A binder for human calcium and integrin-binding family member 3 faced a chemically mixed site, where aromatic and aliphatic side chains lay among carboxylates on a mostly helical surface. Covering the greasy parts of such a site also takes water away from nearby charges, which is costly unless they get polar partners in return. All the structures and binding effects here were predicted by computation, and none is an experimental finding.

The target sequence: MGNKQTVFTHEQLEAYQDCTFFTRKEIMRLFYRYQDLAPQLVPLDYTTCPDVKVPYELIGSMPELKDNPFRQRIAQVFSEDGDGHMTLDNFLDMFSVMSEMAPRDLKAYYAFKIYDFNNDDYICAWDLEQTVTKLTRGGLSAEEVSLVCEKVLDEADGDHDGRLSLEDFQNMILRAPDFLSTFHIRI

The starting nanobody (VHH): EVQLVESGGGLVQPGGSLTLSCAASGFTVSSYSMAWYRQAPGKKRELVAGIFRDGYPIYMDSVKGRFTISRDNAKNSVYLQMNSLRAEDTAVYYCARNWGSRILGISGMHWGQGTLVTVSS

Backbone model:
Amino acid sequence: MGNKQTVFTHEQLEAYQDCTFFTRKEIMRLFYRYQDLAPQLVPLDYTTCPDVKVPYELIGSMPELKDNPFRQRIAQVFSEDGDGHMTLDNFLDMFSVMSEMAPRDLKAYYAFKIYDFNNDDYICAWDLEQTVTKLTRGGLSAEEVSLVCEKVLDEADGDHDGRLSLEDFQNMILRAPDFLSTFHIRI
Amino acid sequence: EVQLVESGGGLVQPGGSLTLSCAASGFTVSSYSMAWYRQAPGKKRELVAGIFRDGYPIYMDSVKGRFTISRDNAKNSVYLQMNSLRAEDTAVYYCARNWGSRILGISGMHWGQGTLVTVSS
Repeated sequence: MGNKQTVFTHEQLEAYQDCTFFTRKEIMRLFYRYQDLAPQLVPLDYTTCPDVKVPYELIGSMPELKDNPFRQRIAQVFSEDGDGHMTLDNFLDMFSVMSEMAPRDLKAYYAFKIYDFNNDDYICAWDLEQTVTKLTRGGLSAEEVSLVCEKVLDEADGDHDGRLSLEDFQNMILRAPDFLSTFHIRI
Repeated sequence: EVQLVESGGGLVQPGGSLTLSCAASGFTVSSYSMAWYRQAPGKKRELVAGIFRDGYPIYMDSVKGRFTISRDNAKNSVYLQMNSLRAEDTAVYYCARNWGSRILGISGMHWGQGTLVTVSS
């Protein structure tokens, strides 16, 4: 029981700083938050690179995610196995991208992956309708959602195949930044 | 053995341009997410630009519109075109592999030795 032990080696902590937008203090704070989710699973010593995943059910209950209608998709996209169960590395990556320090291009890339519900590398009309419904929290009627989606596709679908490529989506974000609103949190 | 060799650094005046190159060996660049980082004196290394395996580029806000990351699969190389250079861009620039959406373990990230870019009048 090494309650006074170093959690990470100096090299590990510097690598986390290189791979995230966080300071050392923020990385330590996030580690203890991750450990607090599952104290029986997550050791206090990471120098041995333990193979631990925290279940999605605990990840999704965090204050930063519980009211996010895309919380399950977010956890799935950042998880190692796509099931929302997260290693520490997955957890830090998720929070880093969602932080205010992450650039809009990076947020747009992940937003595209999250809104691609069937993982076919396109946002089809159905994906878009699900996305708009969730972003507006059910505040639009089905007819209003359909009209919004029709206008988005009309303006953004550059190759006229009835779905958005990643490039189409990037151009859409320039005109409709609300599609990134779910990817901003404070640590 | 995975190797990344950066080149193209040098002394340049503000407003000038440089192209950095990263020659990769031991792996295929198109199979990995690649990035450019920089480290100014006394500062931590920071991301500048990245390119995902699918070719999607991302840029930090401080360089967007001025820098372009690209990849040449035939030469197994990654480039950083830097335009409208400023004094604040002075740093050692590093090419890195395994940057991206899935941290493949912190020990899986690979770095080159770096190339110095100095922007001064």

Numbering is sequential along each chain, with no antibody scheme applied. In the starting model, the binder's CDR2 lay against target Asp105, Leu106 and Tyr109, and its CDR3 reached target Tyr16, Cys19 and Asp93. Framework residues Lys44, Arg45 and Lys64 formed salt bridges with target Glu14, Asp18 and Asp105, respectively. Each variant was built on the current lead and compared with it, beginning with this design.

Y56N/I103D was expected to leave binding about as it was. In CDR2, binder Tyr56 had rested against target Tyr109, Leu166 and Gln170, whereas the smaller Asn reached only Leu166. In CDR3, Ile103 had touched target Asp93, and the Asp replacing it found no stable partner. The binder also shifted, adding hydrogen bonds to target Asp105 and the backbone of Arg104, which may have offset the losses. Neither swap was kept.

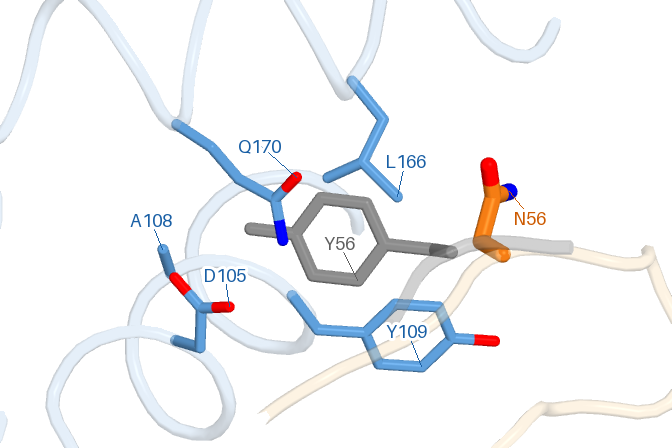
Y56N near target Tyr109, Leu166 and Gln170, with the old side chain in gray, the new one in orange and target residues in blue. Each close-up shows one of several predicted models, with close polar atoms joined by dashes; some don't hold up in repeat predictions, and the text doesn't count them.

Set against the current lead, I103H/M109I was predicted to be roughly equivalent. Binder His103 lost the contact with target Asp93, while Ile109, also in CDR3, kept target Cys19 and added Asp18. In a shifted pose, binder Asp61 gained a salt bridge to target Arg104 as binder Arg45 lost its bridge to target Asp18. It looked like an even trade, and the lead stayed unchanged.

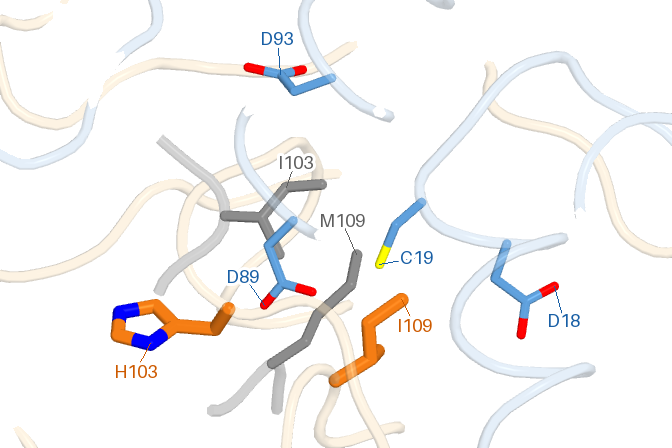
M109I and I103H with target Asp18, Cys19, Asp89 and Asp93.

Predicted binding dropped with Y56M. The Met still touched target Tyr109 and Leu166 but missed Gln170. The binder moved, gaining some contacts but breaking the salt bridge from its Arg45 to target Asp18 and lifting its Met60 off target Phe21. Since the Asn variant had also lacked the ring, this rearrangement seemed a likelier cause than lost aromaticity alone. Tyr56 stayed.

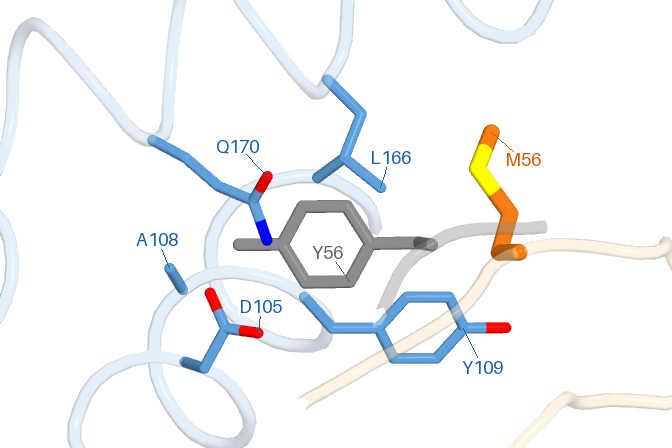
Y56M beside target Asp105, Tyr109, Leu166 and Gln170.

For the S101W/R102H variant, the computed strength of binding shrank sharply. Both CDR3 residues had been at the fringe of the interface, Ser101 grazing target Asp93 and Arg102 grazing target Val77, Ser79, Glu80, Asp93 and Tyr110. After the swaps, the binder could not be placed reliably, so there were no trustworthy contacts to explain the result. The pair was discarded.

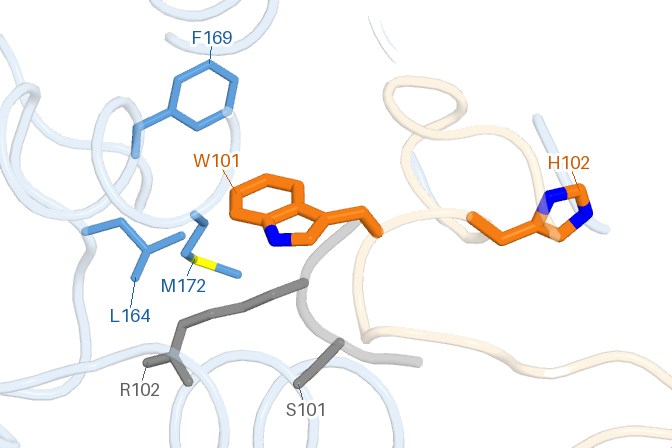
R102H and S101W, with the old binder laid onto the new pose near target Leu164, Phe169 and Met172.

S101K/R102H/I106L was expected to improve binding, and it became the current lead. Binder Lys101 donated a hydrogen bond to the backbone of target Ser79, and binder His102 settled against target Phe78. Further along CDR3, Leu106 kept the old Ile's contact with target Tyr16 and exchanged Cys19 for Ala15. A long, flexible amine suits exposed loop carbonyls, and an imidazole suits an aromatic neighbour, but no single swap could be credited. Because His102 was accommodated here, the bulky Trp101 became the main suspect in the previous variant.

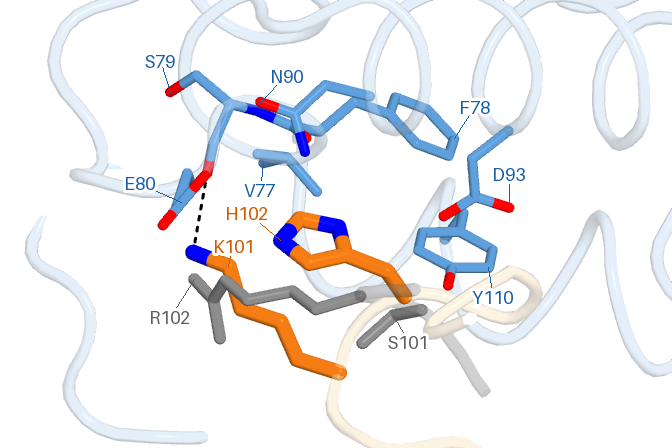
R102H and S101K among target Val77, Phe78, Ser79, Asp93 and Tyr110.

Compared with that new lead, P57T was modelled as about equal. Whether Pro or Thr, this CDR2 residue only brushed target Asp105. A few contacts changed elsewhere, but a side chain so little engaged probably had little to gain or lose. It was not carried forward.

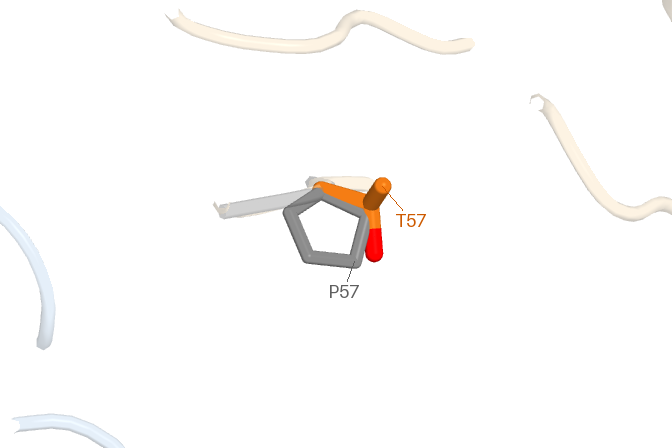
P57T, with no target residue close enough to be drawn.

With I103R, predicted binding stayed level. Binder Ile103 was by now only skimming target Cys19 and Asp93. The Arg lay against Cys19, hydrogen-bonded to its backbone and formed a salt bridge with Asp93. The cost of desolvating and ordering an Arg may have cancelled those gains, and binder Lys44 also came near the like-charged target Arg24. The lead kept Ile103.

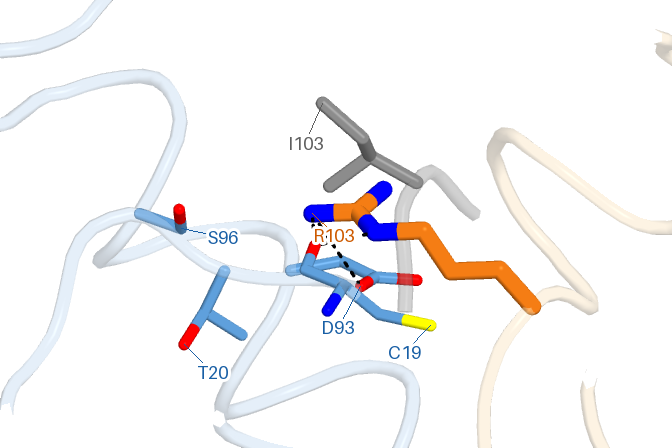
I103R, with the old binder laid onto the new pose beside target Cys19, Thr20, Asp93 and Ser96.

For D54E/W99D, the modelled strength of binding grew, and both swaps entered the lead. In CDR2, Asp54 already had a hydrogen bond to target Tyr109 and a salt bridge to target Lys113. Glu kept both and, being a methylene longer, also leaned against Tyr109. At CDR3 position 99, neither the lead's Trp nor the new Asp held a lasting target contact. Elsewhere, binder Tyr56 and the Tyr59 backbone engaged target Asp105, and binder Leu104 met target Phe21. Glu54 offered the more visible explanation, though an indirect effect of Asp99 on the loop remained possible.

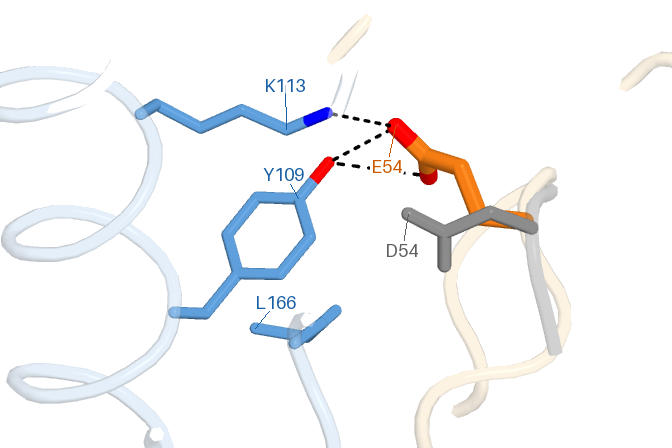
D54E with target Tyr109, Lys113 and Leu166.

L106A was expected to improve binding slightly, and it was carried forward. The binder's Leu had contacted target Tyr16, Cys19, Asp89 and Leu92, whereas Ala touched just Ala15 and Tyr16. Reduced contact did not by itself explain a gain. Possibly the methyl group fitted more easily against the helix, or left target Asp89 freer to meet polar partners.

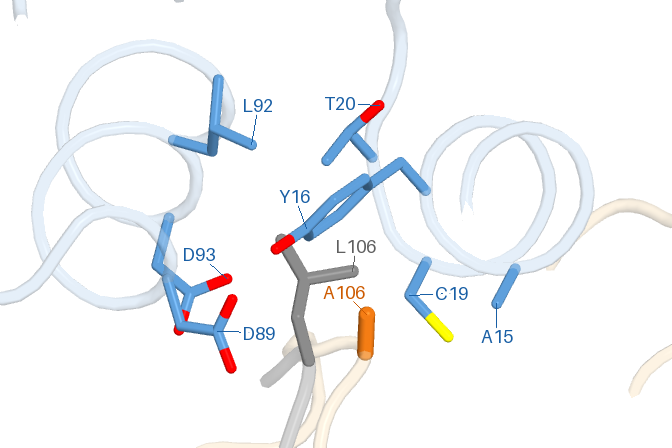
L106A near target Ala15, Tyr16, Cys19, Asp89 and Leu92.

Against the lead, now carrying Ala106, L104W came out worse in the prediction. This CDR3 Leu had sat on target Cys19 and Phe21. Trp kept both, extended to target Val97 and Leu106, and hydrogen-bonded to the Cys19 backbone. Those contacts gave no clear reason for a loss, although fitting a large, rigid indole may have strained the loop. Leu104 was retained.

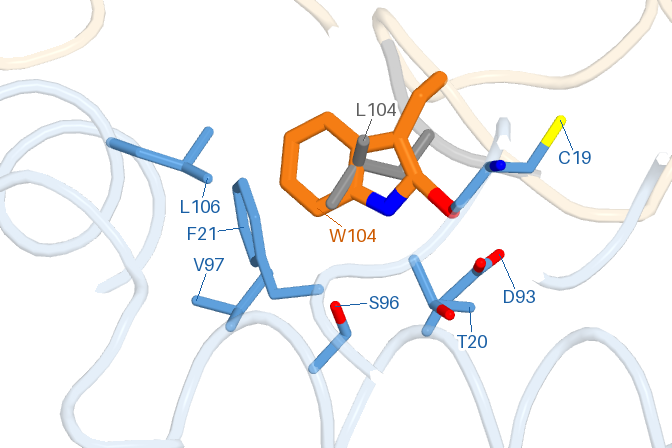
L104W among target Cys19, Phe21, Val97 and Leu106.

Given I58V/H102L, computed binding fell. In CDR2, Val58 touched target Asp105 and Leu106 just as Ile had. Binder His102 had nestled against target Phe78 and Tyr110 and hydrogen-bonded to the latter. Leu still touched Tyr110, but lost Phe78 and the hydrogen bond and put hydrocarbon beside target Asp93. Binder Phe52 also parted from target Tyr110. Position 102 seemed the likelier cause, though this variant did not separate the swaps, and neither was kept.

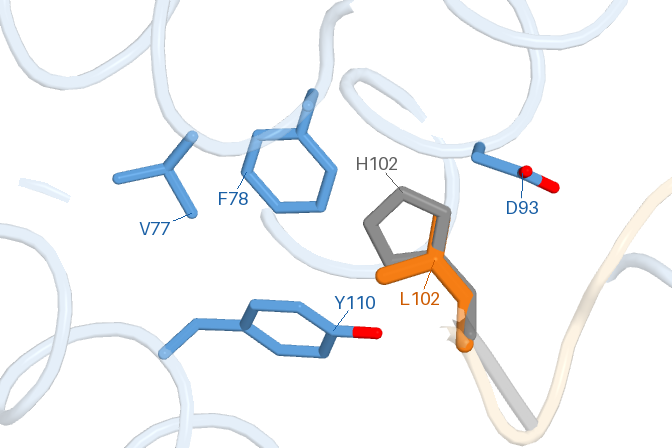
H102L with target Val77, Phe78, Asp93 and Tyr110.

For the G105S variant, the predicted strength of binding persisted. Gly105 in CDR3 had hydrogen-bonded to target Asp93 through its backbone, and Ser bonded to the same residue. Some packing appeared elsewhere, while binder Lys101 lost its bond to the backbone of target Val77. The hydroxyl apparently fitted without adding much, so Gly remained.

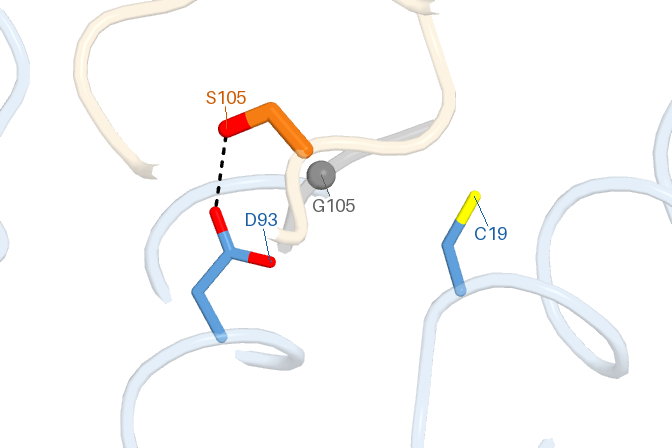
G105S beside target Cys19 and Asp93.

Y56V was expected to leave binding essentially unchanged. Val held on to target Tyr109 and Leu166 but gave up the Tyr's contacts with target Gln170 and Asp105, including a hydrogen bond to the Asp105 backbone. New packing from binder Asp61 and Lys64 onto target Pro103 and Asp105 may have compensated. The ring thus seemed dispensable in this lead, though Met had shown earlier that not every replacement was harmless. The swap was not adopted.

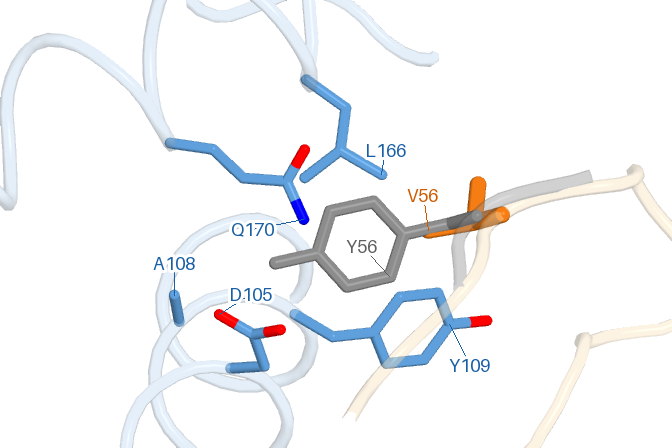
Y56V near target Asp105, Tyr109, Leu166 and Gln170.

Relative to the current lead, H102L/G105S was predicted to bind less well and was set aside. Binder Leu102 touched target Tyr109 and Tyr110, again losing target Phe78 and the hydrogen bond to Tyr110, while binder Ser105 preserved a bond to target Asp93. Binder Phe52 also came away from target Leu106 and Tyr110. Since G105S alone had been neutral, the result pointed to H102L, plausibly because Leu cannot combine ring packing with hydrogen bonding as His does.

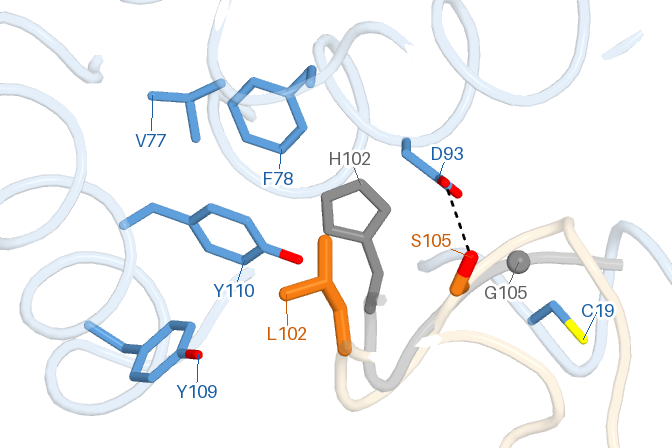
H102L and G105S with target Phe78, Asp93, Tyr109 and Tyr110.

With E54A/I58K, modelled binding dropped steeply, and the lead stood. No dependable pose emerged, so only the old contacts offered clues. Ala could not reproduce the polar bonds from binder Glu54 to target Tyr109 and Lys113. Lys put a charge where binder Ile58 had covered target Asp105 and Leu106, and although it might have paired with the Asp, it would have been a poor neighbour for the Leu. Either swap, or both, could have been responsible.

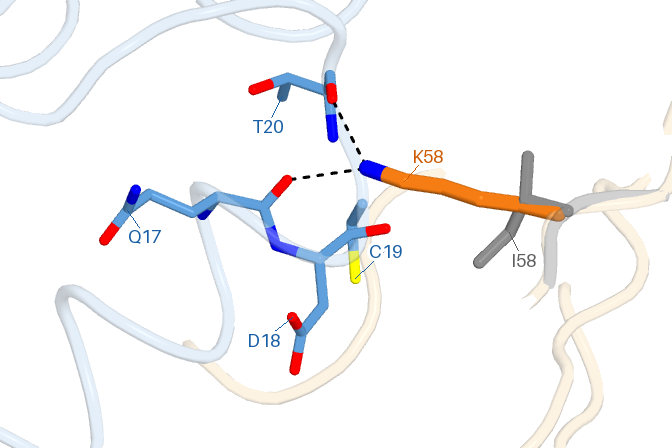
I58K, with the old binder laid onto the new pose near target Gln17, Asp18, Cys19 and Thr20.

For E54D/A106I, the expected strength of binding shrank, and neither swap was kept. Binder Asp54 retained Glu's contacts with target Tyr109 and Lys113, and even avoided its close approach to the like-charged target Asp121. Binder Ile106 kept target Tyr16 but traded Ala15 for Cys19 and Leu92. Unwelcome bulk at 106 would fit the slight edge of Ala over Leu, but the contacts did not settle which swap mattered.

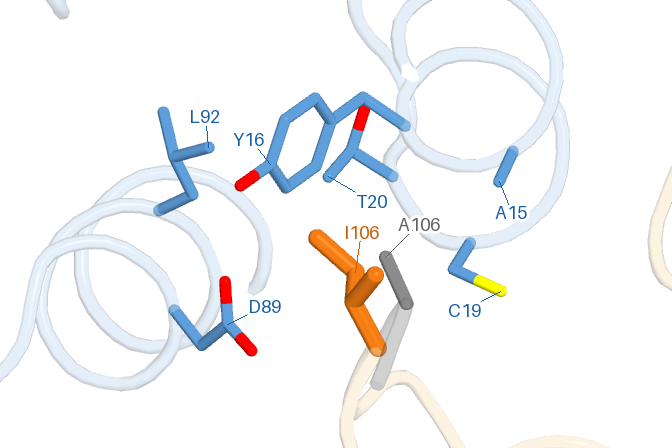
A106I among target Ala15, Tyr16, Cys19 and Leu92.

The best design overall carried D54E/W99D/S101K/R102H/I106A. It was predicted to bind far better than the start, with a confidently modelled interface.

Its sequence: EVQLVESGGGLVQPGGSLTLSCAASGFTVSSYSMAWYRQAPGKKRELVAGIFREGYPIYMDSVKGRFTISRDNAKNSVYLQMNSLRAEDTAVYYCARNDGKHILGASGMHWGQGTLVTVSS

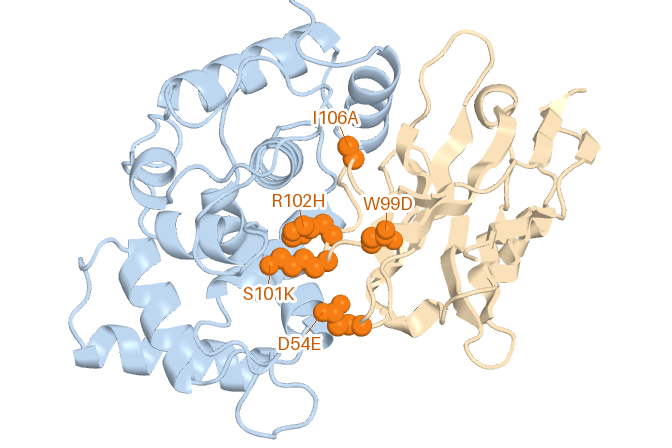
The whole final complex, with the target in pale blue, the binder in pale orange and side chains that differ from the start as orange spheres.

Taken together, the predictions favored a CDR2 with hydrophobic Phe52 and Ile58 over target Leu106, and an acid at binder position 54, Glu in the best design, linking target Tyr109 and Lys113. The framework supported this with Arg45 and Lys64 paired to target Asp18 and Asp105, and with Met60 on target Phe21 and Pro103.

In CDR3, the favored combination had Lys101 reaching the backbone of target Val77 and Ser79, and the polar ring of His102 meeting target Phe78 and Tyr110. It also had a medium-sized aliphatic Leu104 over target Cys19 and Phe21 and, by a slight margin, a small Ala106 against target Ala15 and Tyr16. Binder Gly105 and Ser107 supplied hydrogen bonds to target Asp93 and Asp89.

Binder positions 57, 103 and 105 tolerated the swaps tried without predicted benefit, and 56 accepted Val. The predictions argued against Met56, Leu102 and Trp104 in the binder, against the E54A/I58K and E54D/A106I pairs, and probably against Trp101. Side chains matched in size and polarity to their patch of the target generally fared better than those that simply touched more of it.